Interviewer: One arginine stands out at this site, on a helix beside a patch of strands and loops. The target is an RCK C-terminal domain-containing protein from Prolixibacter bellariivorans: MLIPKQNNILNEIPNLEIIALKVEPISPLISQSLAEVQFRRTCGVTLLALKRGEELHEHPPANTIFREGDIAYVLGKPEQVARAVELFAHAGAE

The starting minibinder has 64 residues: SSRERRRRLRRELRRLVRQYHAFTEEYEASGGLSDEEFDRIDSEFIKPIARVLKELLEVLEEEQ

A model of the two together, with the target as the first chain:
């Protein structure tokens, strides 16, 4: 099943979330760049940071390539975040 | 203290995100953003938000 929304970092602002999403092994994001995915056009979310291992990269450059296990911090409305979740934990059914 | 710093960073994060959200809603209602407007949003809102988020995450990790 899809990764549930947890750990909303932003709290206390209605209808906006900052959520950490893990790139699961089945994610279609693996080996794609930020420029190719276009989160804002595709889902409506804004990518704020990427954590890889112990390193946290704020505002990563567009040529950054996703790897399994990366943690993306995204900002968006709940419905936008829900669409983004499918890219992180879903095998690209659509 | 780290609790005080965490509270300050979270408050600042909320402030910036509210400003960003208010700004983008006005443009969505009026039709769209030019490339220059996207660049301004990036520099005035997205980069500062990302920086504060990084600082907050580092504080939270230290508390564990």
């Amino acid at each position: 099943m899809l990764i549930p929304k947890q750990n909303n970092i932003l709290n206390e602002i209605p209808n906006l979330e900052i959520i950490a999403l893990k790139v699961e092994p089945i994610s279609p994001l693996i080996s794609q760049s930020l420029a190719e995915v276009q989160f804002r056009r595709t889902c409506g979310v804004t990518l704020l940071a990427l954590k890889r291992g112990e390193e946290l990269h704020e505002h990563p450059p567009a040529n950054t390539i996703f790897r399994e296990g990366d943690i993306a911090y995204v900002l968006g409305k709940p419905e936008q975040v829900a669409r983004a979740v499918e890219l992180f934990a879903h095998a690209g059914a659509e | 203290s780290s609790r005080e710093r965490r509270r300050r960073l979270r408050r600042e994060l909320r402030r910036l995100v509210r400003q960003y959200h208010a700004f983008t809603e006005e443009y969505e209602a009026s039709g769209g953003l030019s490339d220059e407007e996207f660049d301004r949003i990036d520099s005035e809102f997205i980069k500062p938000i990302a920086r504060v988020l990084k600082e907050l995450l580092e504080v939270l990790e230290e508390e564990q």

How should we read the results?

Designer: Every structure and outcome here is a computed prediction, with no laboratory measurement behind it. Each design mutates the binder and is compared with the reference, the best so far.

Interviewer: What about tyrosine in place of Arg14 on the first helix, and arginine in place of Leu57 on the second? Arg14 has polar contacts with target Asn11 and Glu12; Leu57 rests on target Leu56 and Tyr73.

Designer: The design ranks far lower, with no reliable placement. Lost polar bonds or a charge on a hydrophobic patch could be responsible.

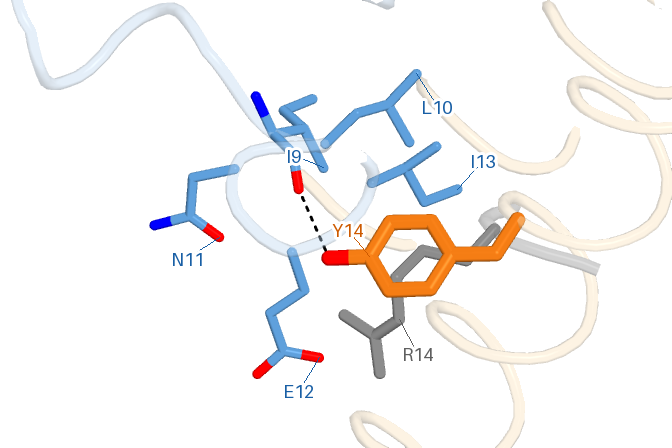
Tyrosine in place of Arg14 near target Asn11 and Glu12, with old side chains gray, new ones orange and target residues blue. These views use one predicted model apiece and draw its polar contacts as dashes; some don't hold up in repeat predictions, and the text doesn't count them.

Interviewer: And alanine in place of Val17, phenylalanine in place of Tyr20 and serine in place of Lys54? On the target, Val17 touches Leu10, Ile13 and Leu75, Tyr20 hydrogen-bonds to Thr46, and Lys54 meets Leu56 and Glu58.

Designer: The modelled interface improves, making this the reference. Ala17 keeps target Leu10, Phe20 lies against Thr46 and Leu75, and Ser54 retains Glu58. Smaller side chains may let the helices settle, though no mutation can be credited alone.

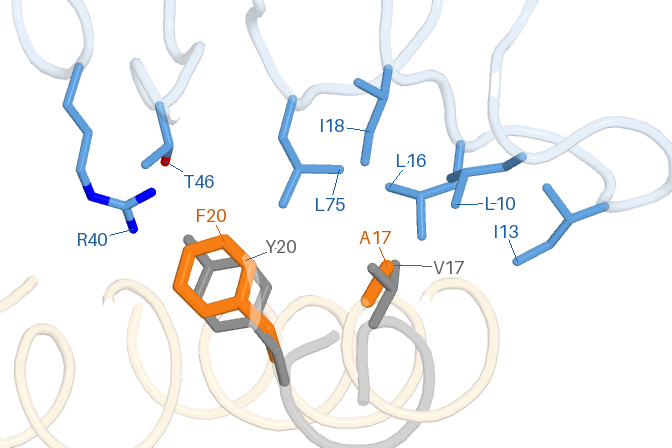
Alanine in place of Val17 and phenylalanine in place of Tyr20, near target Leu10, Thr46 and Leu75.

Interviewer: Leucine in place of Arg14, with isoleucine in place of both Leu53 and Leu57? Arg14 now hydrogen-bonds to target Leu10's backbone, Leu53 contacts target Ile9, Ile18, Leu48 and Tyr73, and Leu57 covers Leu56 and Tyr73.

Designer: It ranks much lower. Leu14 cannot supply that bond, and Ile53 misses target Tyr73, although Ile57 keeps its partners. Shape may matter as much as hydrophobicity.

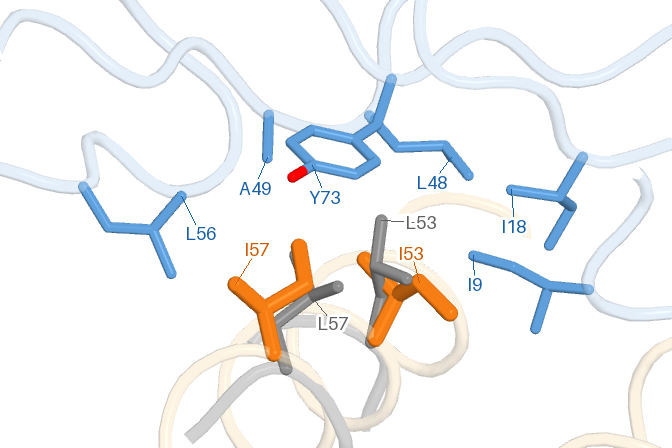
Isoleucine in place of Leu53 and Leu57, near target Leu48, Leu56 and Tyr73.

Interviewer: Arginine in place of Ile46, which touches target Thr46 and His59, plus methionine in place of Leu57, beside target Leu56 and Tyr73?

Designer: The modelled interface deteriorates sharply. Arg46 hydrogen-bonds to target His59, but binder Asp42 loses its own bond there, and Met57 trades target Leu56 for Ile9. The longer side chains may disturb the second helix's seating.

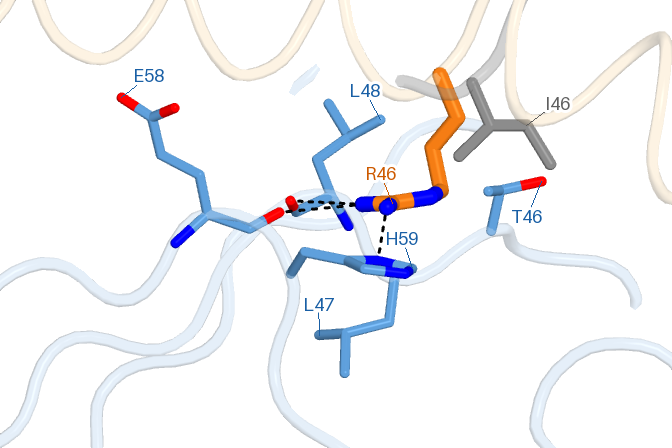
Arginine in place of Ile46, near target Thr46 and His59.

Interviewer: Take isoleucine in place of Ala17, against target Leu10, and arginine in place of Asp42, bonded to target His59.

Designer: That ranks lower. Ile17 adds target Ile18 and Leu75, and Arg42 bonds to target Thr46 but approaches target Arg40. Repulsion may outweigh the extra packing.

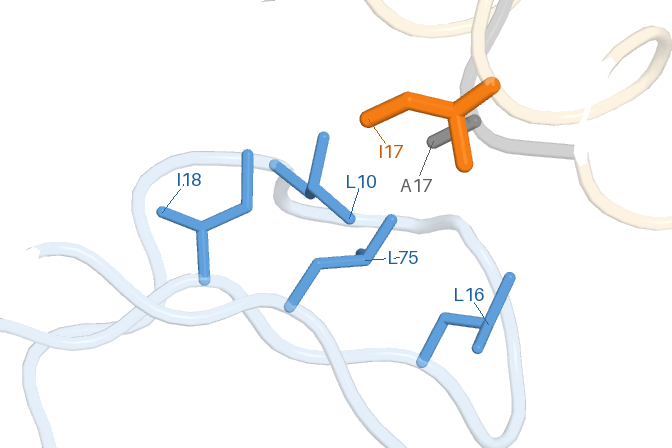
Isoleucine in place of Ala17, near target Leu10, Ile18 and Leu75.

Interviewer: Leucine in place of Arg10 and lysine in place of Arg18, which touch target Asn11 and Ile13 respectively?

Designer: The ranking is essentially unchanged, so the reference stays. Binder Leu10 only grazes the target, while Lys18 keeps target Ile13. Neither arginine seems essential.

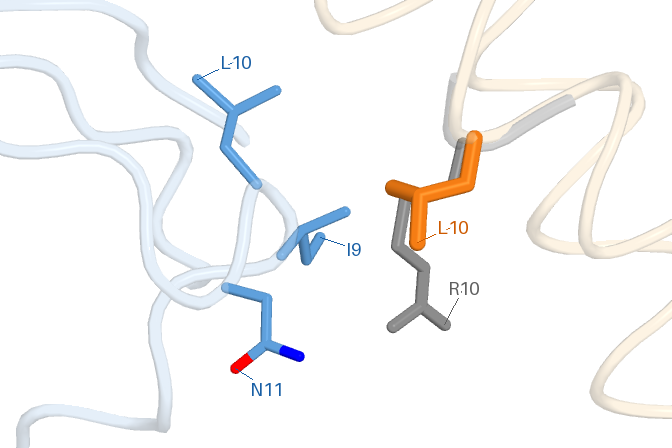
Leucine in place of Arg10, near target Ile9, Leu10 and Asn11.

Interviewer: How about valine in place of Ala17, on target Leu10, and phenylalanine in place of Leu57, on target Leu56 and Tyr73?

Designer: This falls far lower, without a dependable docked structure. The starting binder accommodates Val17, so I suspect the bulky ring.

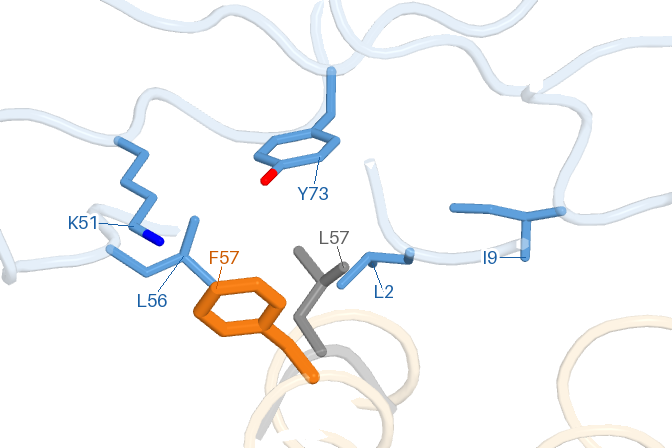
Phenylalanine in place of Leu57, near target Leu56 and Tyr73.

Interviewer: Threonine in place of Lys47 and phenylalanine in place of Ala50? Both originals touch target His59, and Ala50 also meets target Leu48.

Designer: The design ranks much lower, and its position is uncertain. Perhaps a ring cannot fit where alanine sits so close.

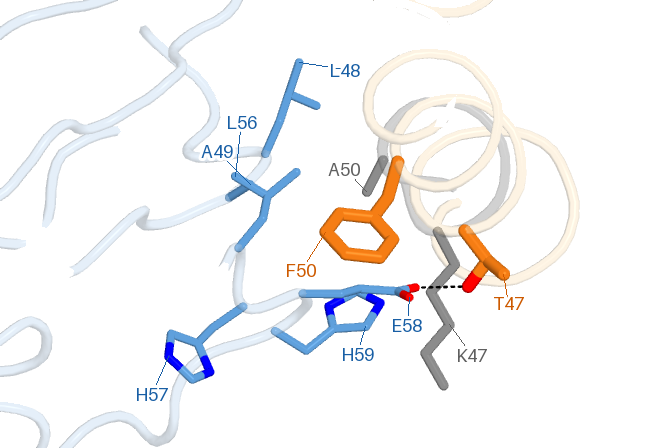
Phenylalanine in place of Ala50 and threonine in place of Lys47, near target Leu48 and His59.

Interviewer: Consider glutamine in place of Leu13, aspartate in place of Glu25 and valine in place of Arg51. Leu13 nestles against target Leu10 and Ile18, Glu25 pairs with target Lys77, and Arg51 touches target Glu58.

Designer: The modelled interface deteriorates badly, leaving no trustworthy arrangement. A polar amide on that hydrophobic spot is one plausible cause.

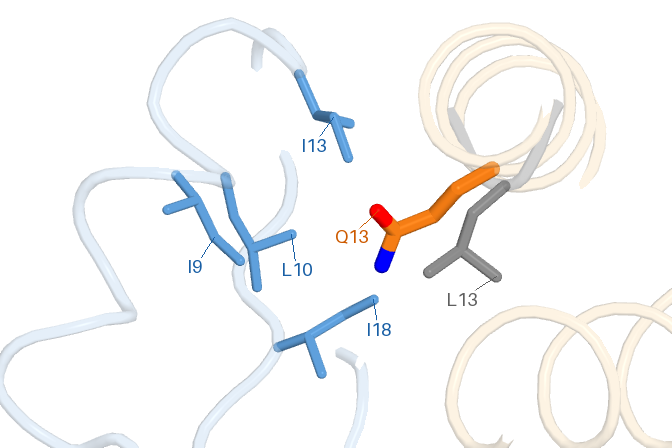
Glutamine in place of Leu13, near target Leu10 and Ile18.

Interviewer: Valine in place of Ala50, by target Leu48 and His59, and leucine in place of Arg51, by target Glu58?

Designer: Far lower in the ranking. Val50 adds target Glu58, but Leu51 has no lasting contact, and Asp42's bond to target His59 disappears. Crowding or the missing positive charge could explain it.

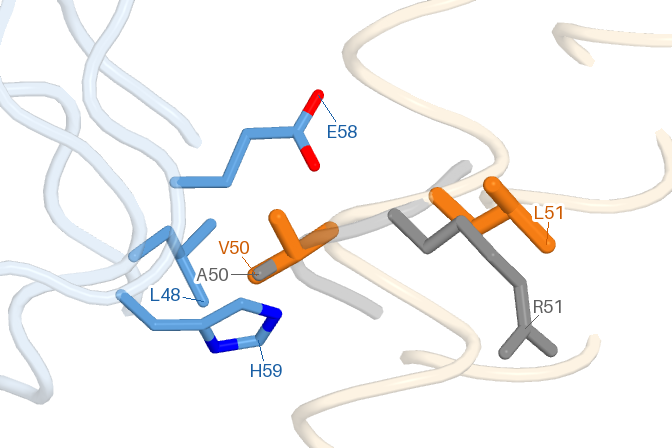
Valine in place of Ala50 and leucine in place of Arg51, near target Leu48, Glu58 and His59.

Interviewer: Histidine in place of Asp42, the partner of target His59, and valine in place of Leu53, amid target Ile9, Ile18, Leu48 and Tyr73?

Designer: It ranks far lower and finds no convincing placement. Valine may be too short for that cluster, though the histidine could contribute.

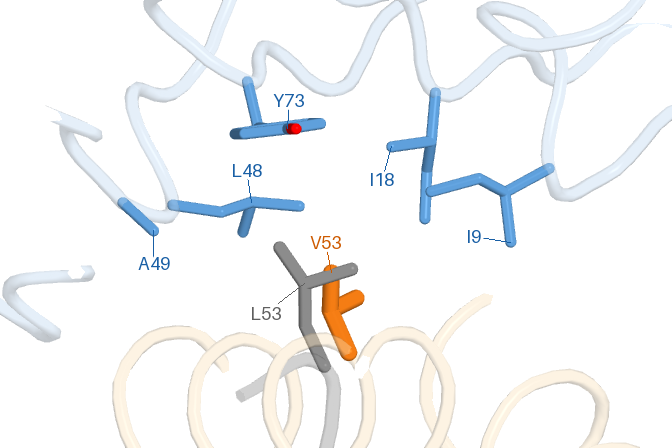
Valine in place of Leu53, near target Ile9, Ile18, Leu48 and Tyr73.

Interviewer: Isoleucine in place of Arg18, which lies on target Ile13, and alanine in place of Pro48, which has no consistent target contact?

Designer: This ranks higher and becomes the reference. Binder Ile18 keeps target Ile13, and Ala48 stays off the interface. Nearby, Asp42 switches to a salt bridge with target Arg40, Ser43 bonds to target His59, and Ile46 gains target Leu48. Removing proline may regularize the second helix, but the two mutations aren't separated.

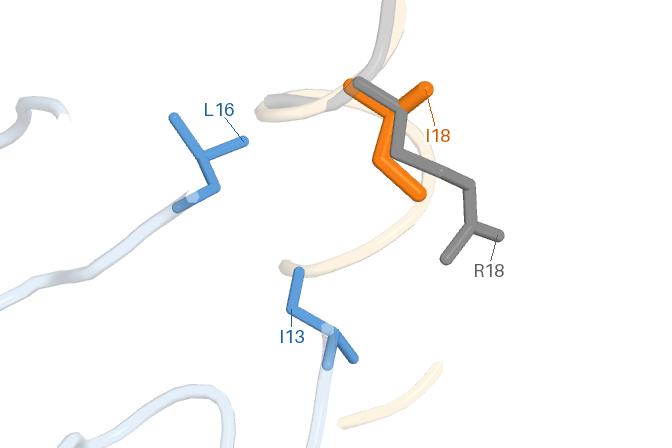
Isoleucine in place of Arg18, near target Ile13 and Leu16.

Interviewer: Leucine in place of Ile18, isoleucine in place of Phe20 and arginine in place of Asp42? Their target partners are, respectively, Ile13, Thr46 with Leu75, and Arg40.

Designer: The modelled interface deteriorates. Leu18 shifts to target Leu16, Ile20 merely brushes its partners, and Arg42 bonds to target Thr46 but faces Arg40's like charge. Thinner packing and repulsion probably offset a new bridge from binder Glu28 to Arg40.

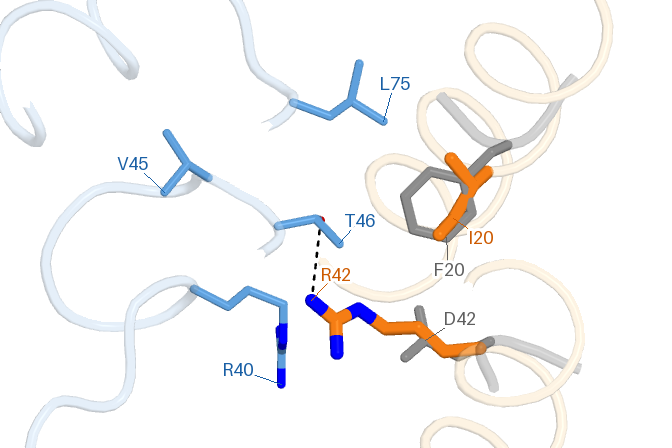
Isoleucine in place of Phe20 and arginine in place of Asp42, near target Arg40, Thr46 and Leu75.

Interviewer: Tyrosine in place of Ile49, arginine in place of Ala50 and asparagine in place of Ser54? Ile49 touches target Leu48; the others meet target Glu58, serine through a hydrogen bond.

Designer: That ranks much lower, with no credible docking. Three larger side chains may overfill this face.

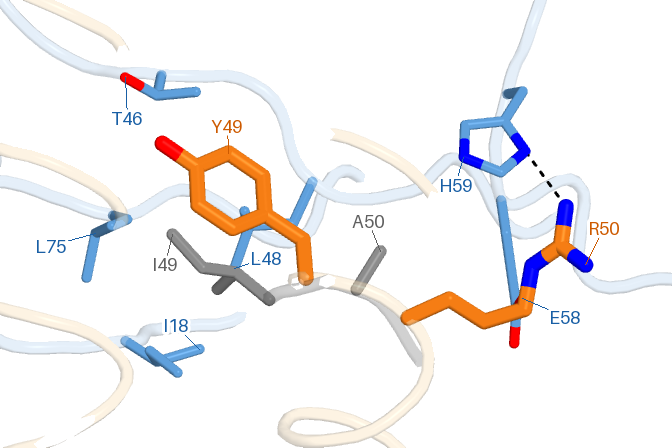
Arginine in place of Ala50 and tyrosine in place of Ile49, near target Leu48 and Glu58.

Interviewer: Glutamine in place of Leu57, over target Leu56 and Tyr73, and aspartate in place of Glu61, salt-bridged to target Lys51?

Designer: The modelled interface deteriorates greatly. Gln57 scarcely reaches Tyr73, and Asp61 loses the bridge. Glutamine is probably too polar, and aspartate too short.

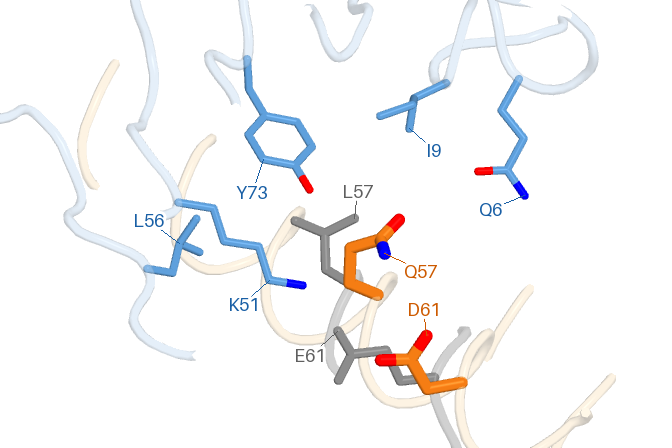
Glutamine in place of Leu57 and aspartate in place of Glu61, near target Lys51, Leu56 and Tyr73.

Interviewer: Valine in place of Ile46, against target Thr46, Leu48 and His59, and isoleucine in place of Ser54, bonded to target Glu58?

Designer: It ranks lower. Val46 makes only glancing contacts, and Ile54 gains target Leu56 but cannot bond to Glu58. Ser43 also loses its bond to target His59. The added packing apparently doesn't compensate.

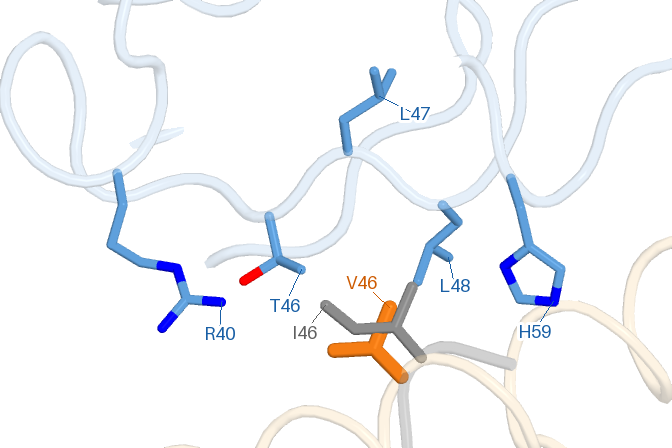
Valine in place of Ile46, near target Thr46, Leu48 and His59.

Interviewer: Asparagine in place of Phe20, on target Thr46 and Leu75, and phenylalanine in place of His21, on target Leu16 and Lys77?

Designer: The design ranks far lower. Phe21 adds target Pro14, but Asn20 hardly touches anything, and binder Leu13 loses target Leu10. Giving up the ring at 20 may loosen the first helix.

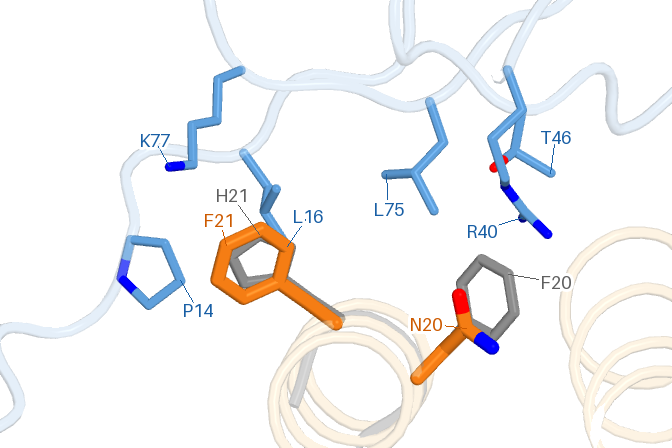
Phenylalanine in place of His21 and asparagine in place of Phe20, near target Leu16, Thr46 and Leu75.

Interviewer: Tryptophan in place of Phe20, threonine in place of Ser43 and isoleucine in place of Leu53? On the target, Phe20 meets Thr46 and Leu75, Ser43 bonds to His59, and Leu53 contacts Ile9, Leu48 and Tyr73.

Designer: Much lower, with no reliable complex to inspect. Tryptophan may be oversized, or the branching at 43 and 53 awkward.

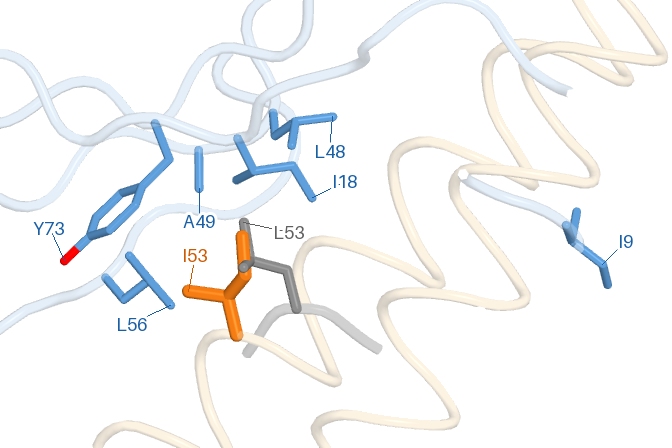
Isoleucine in place of Leu53, near target Ile9, Leu48 and Tyr73.

Interviewer: Which design comes out best overall?

Designer: The one carrying Ala17, Ile18, Phe20, Ala48 and Ser54: SSRERRRRLRRELRRLAIQFHAFTEEYEASGGLSDEEFDRIDSEFIKAIARVLSELLEVLEEEQ

It ranks far higher than the start, and its interface is predicted with confidence.

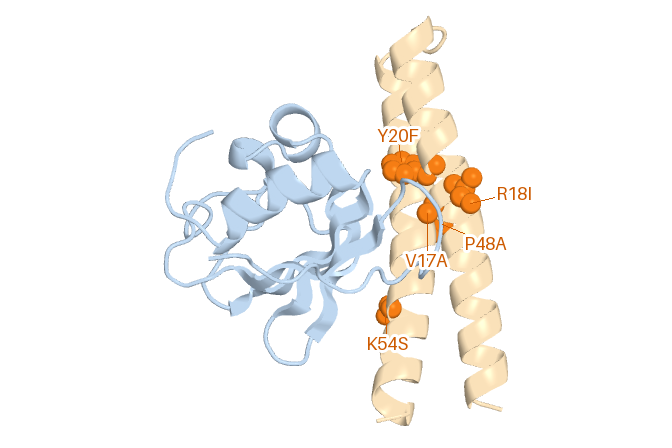
The final complex, with the target pale blue, the binder pale orange and side chains differing from the start as orange spheres.

Interviewer: So what does this target want?

Designer: The predictions favor a closely fitted hydrophobic center: binder Leu13 on target Leu10 and Ile18, Phe20 on Thr46 and Leu75, Ile46 and Ile49 on Leu48, Leu53 among Ile9, Leu48 and Tyr73, and Leu57 on Leu56 and Tyr73. They favor small residues at binder positions 17, 50 and 54, and alanine over proline at 48.

Around the rim, they favor complementary polar groups: binder Arg14 to the target's Leu10 backbone, Asp42 to Arg40, Ser43 to His59, Arg51 and Ser54 to Glu58, and Glu61 to Lys51. Because the mutations come in groups, individual preferences remain inferences. Still, the predictions argue against positive charge at 42, bulk at 50, polar residues in the center, and replacing Leu53 or Leu57, even with similar hydrophobic side chains.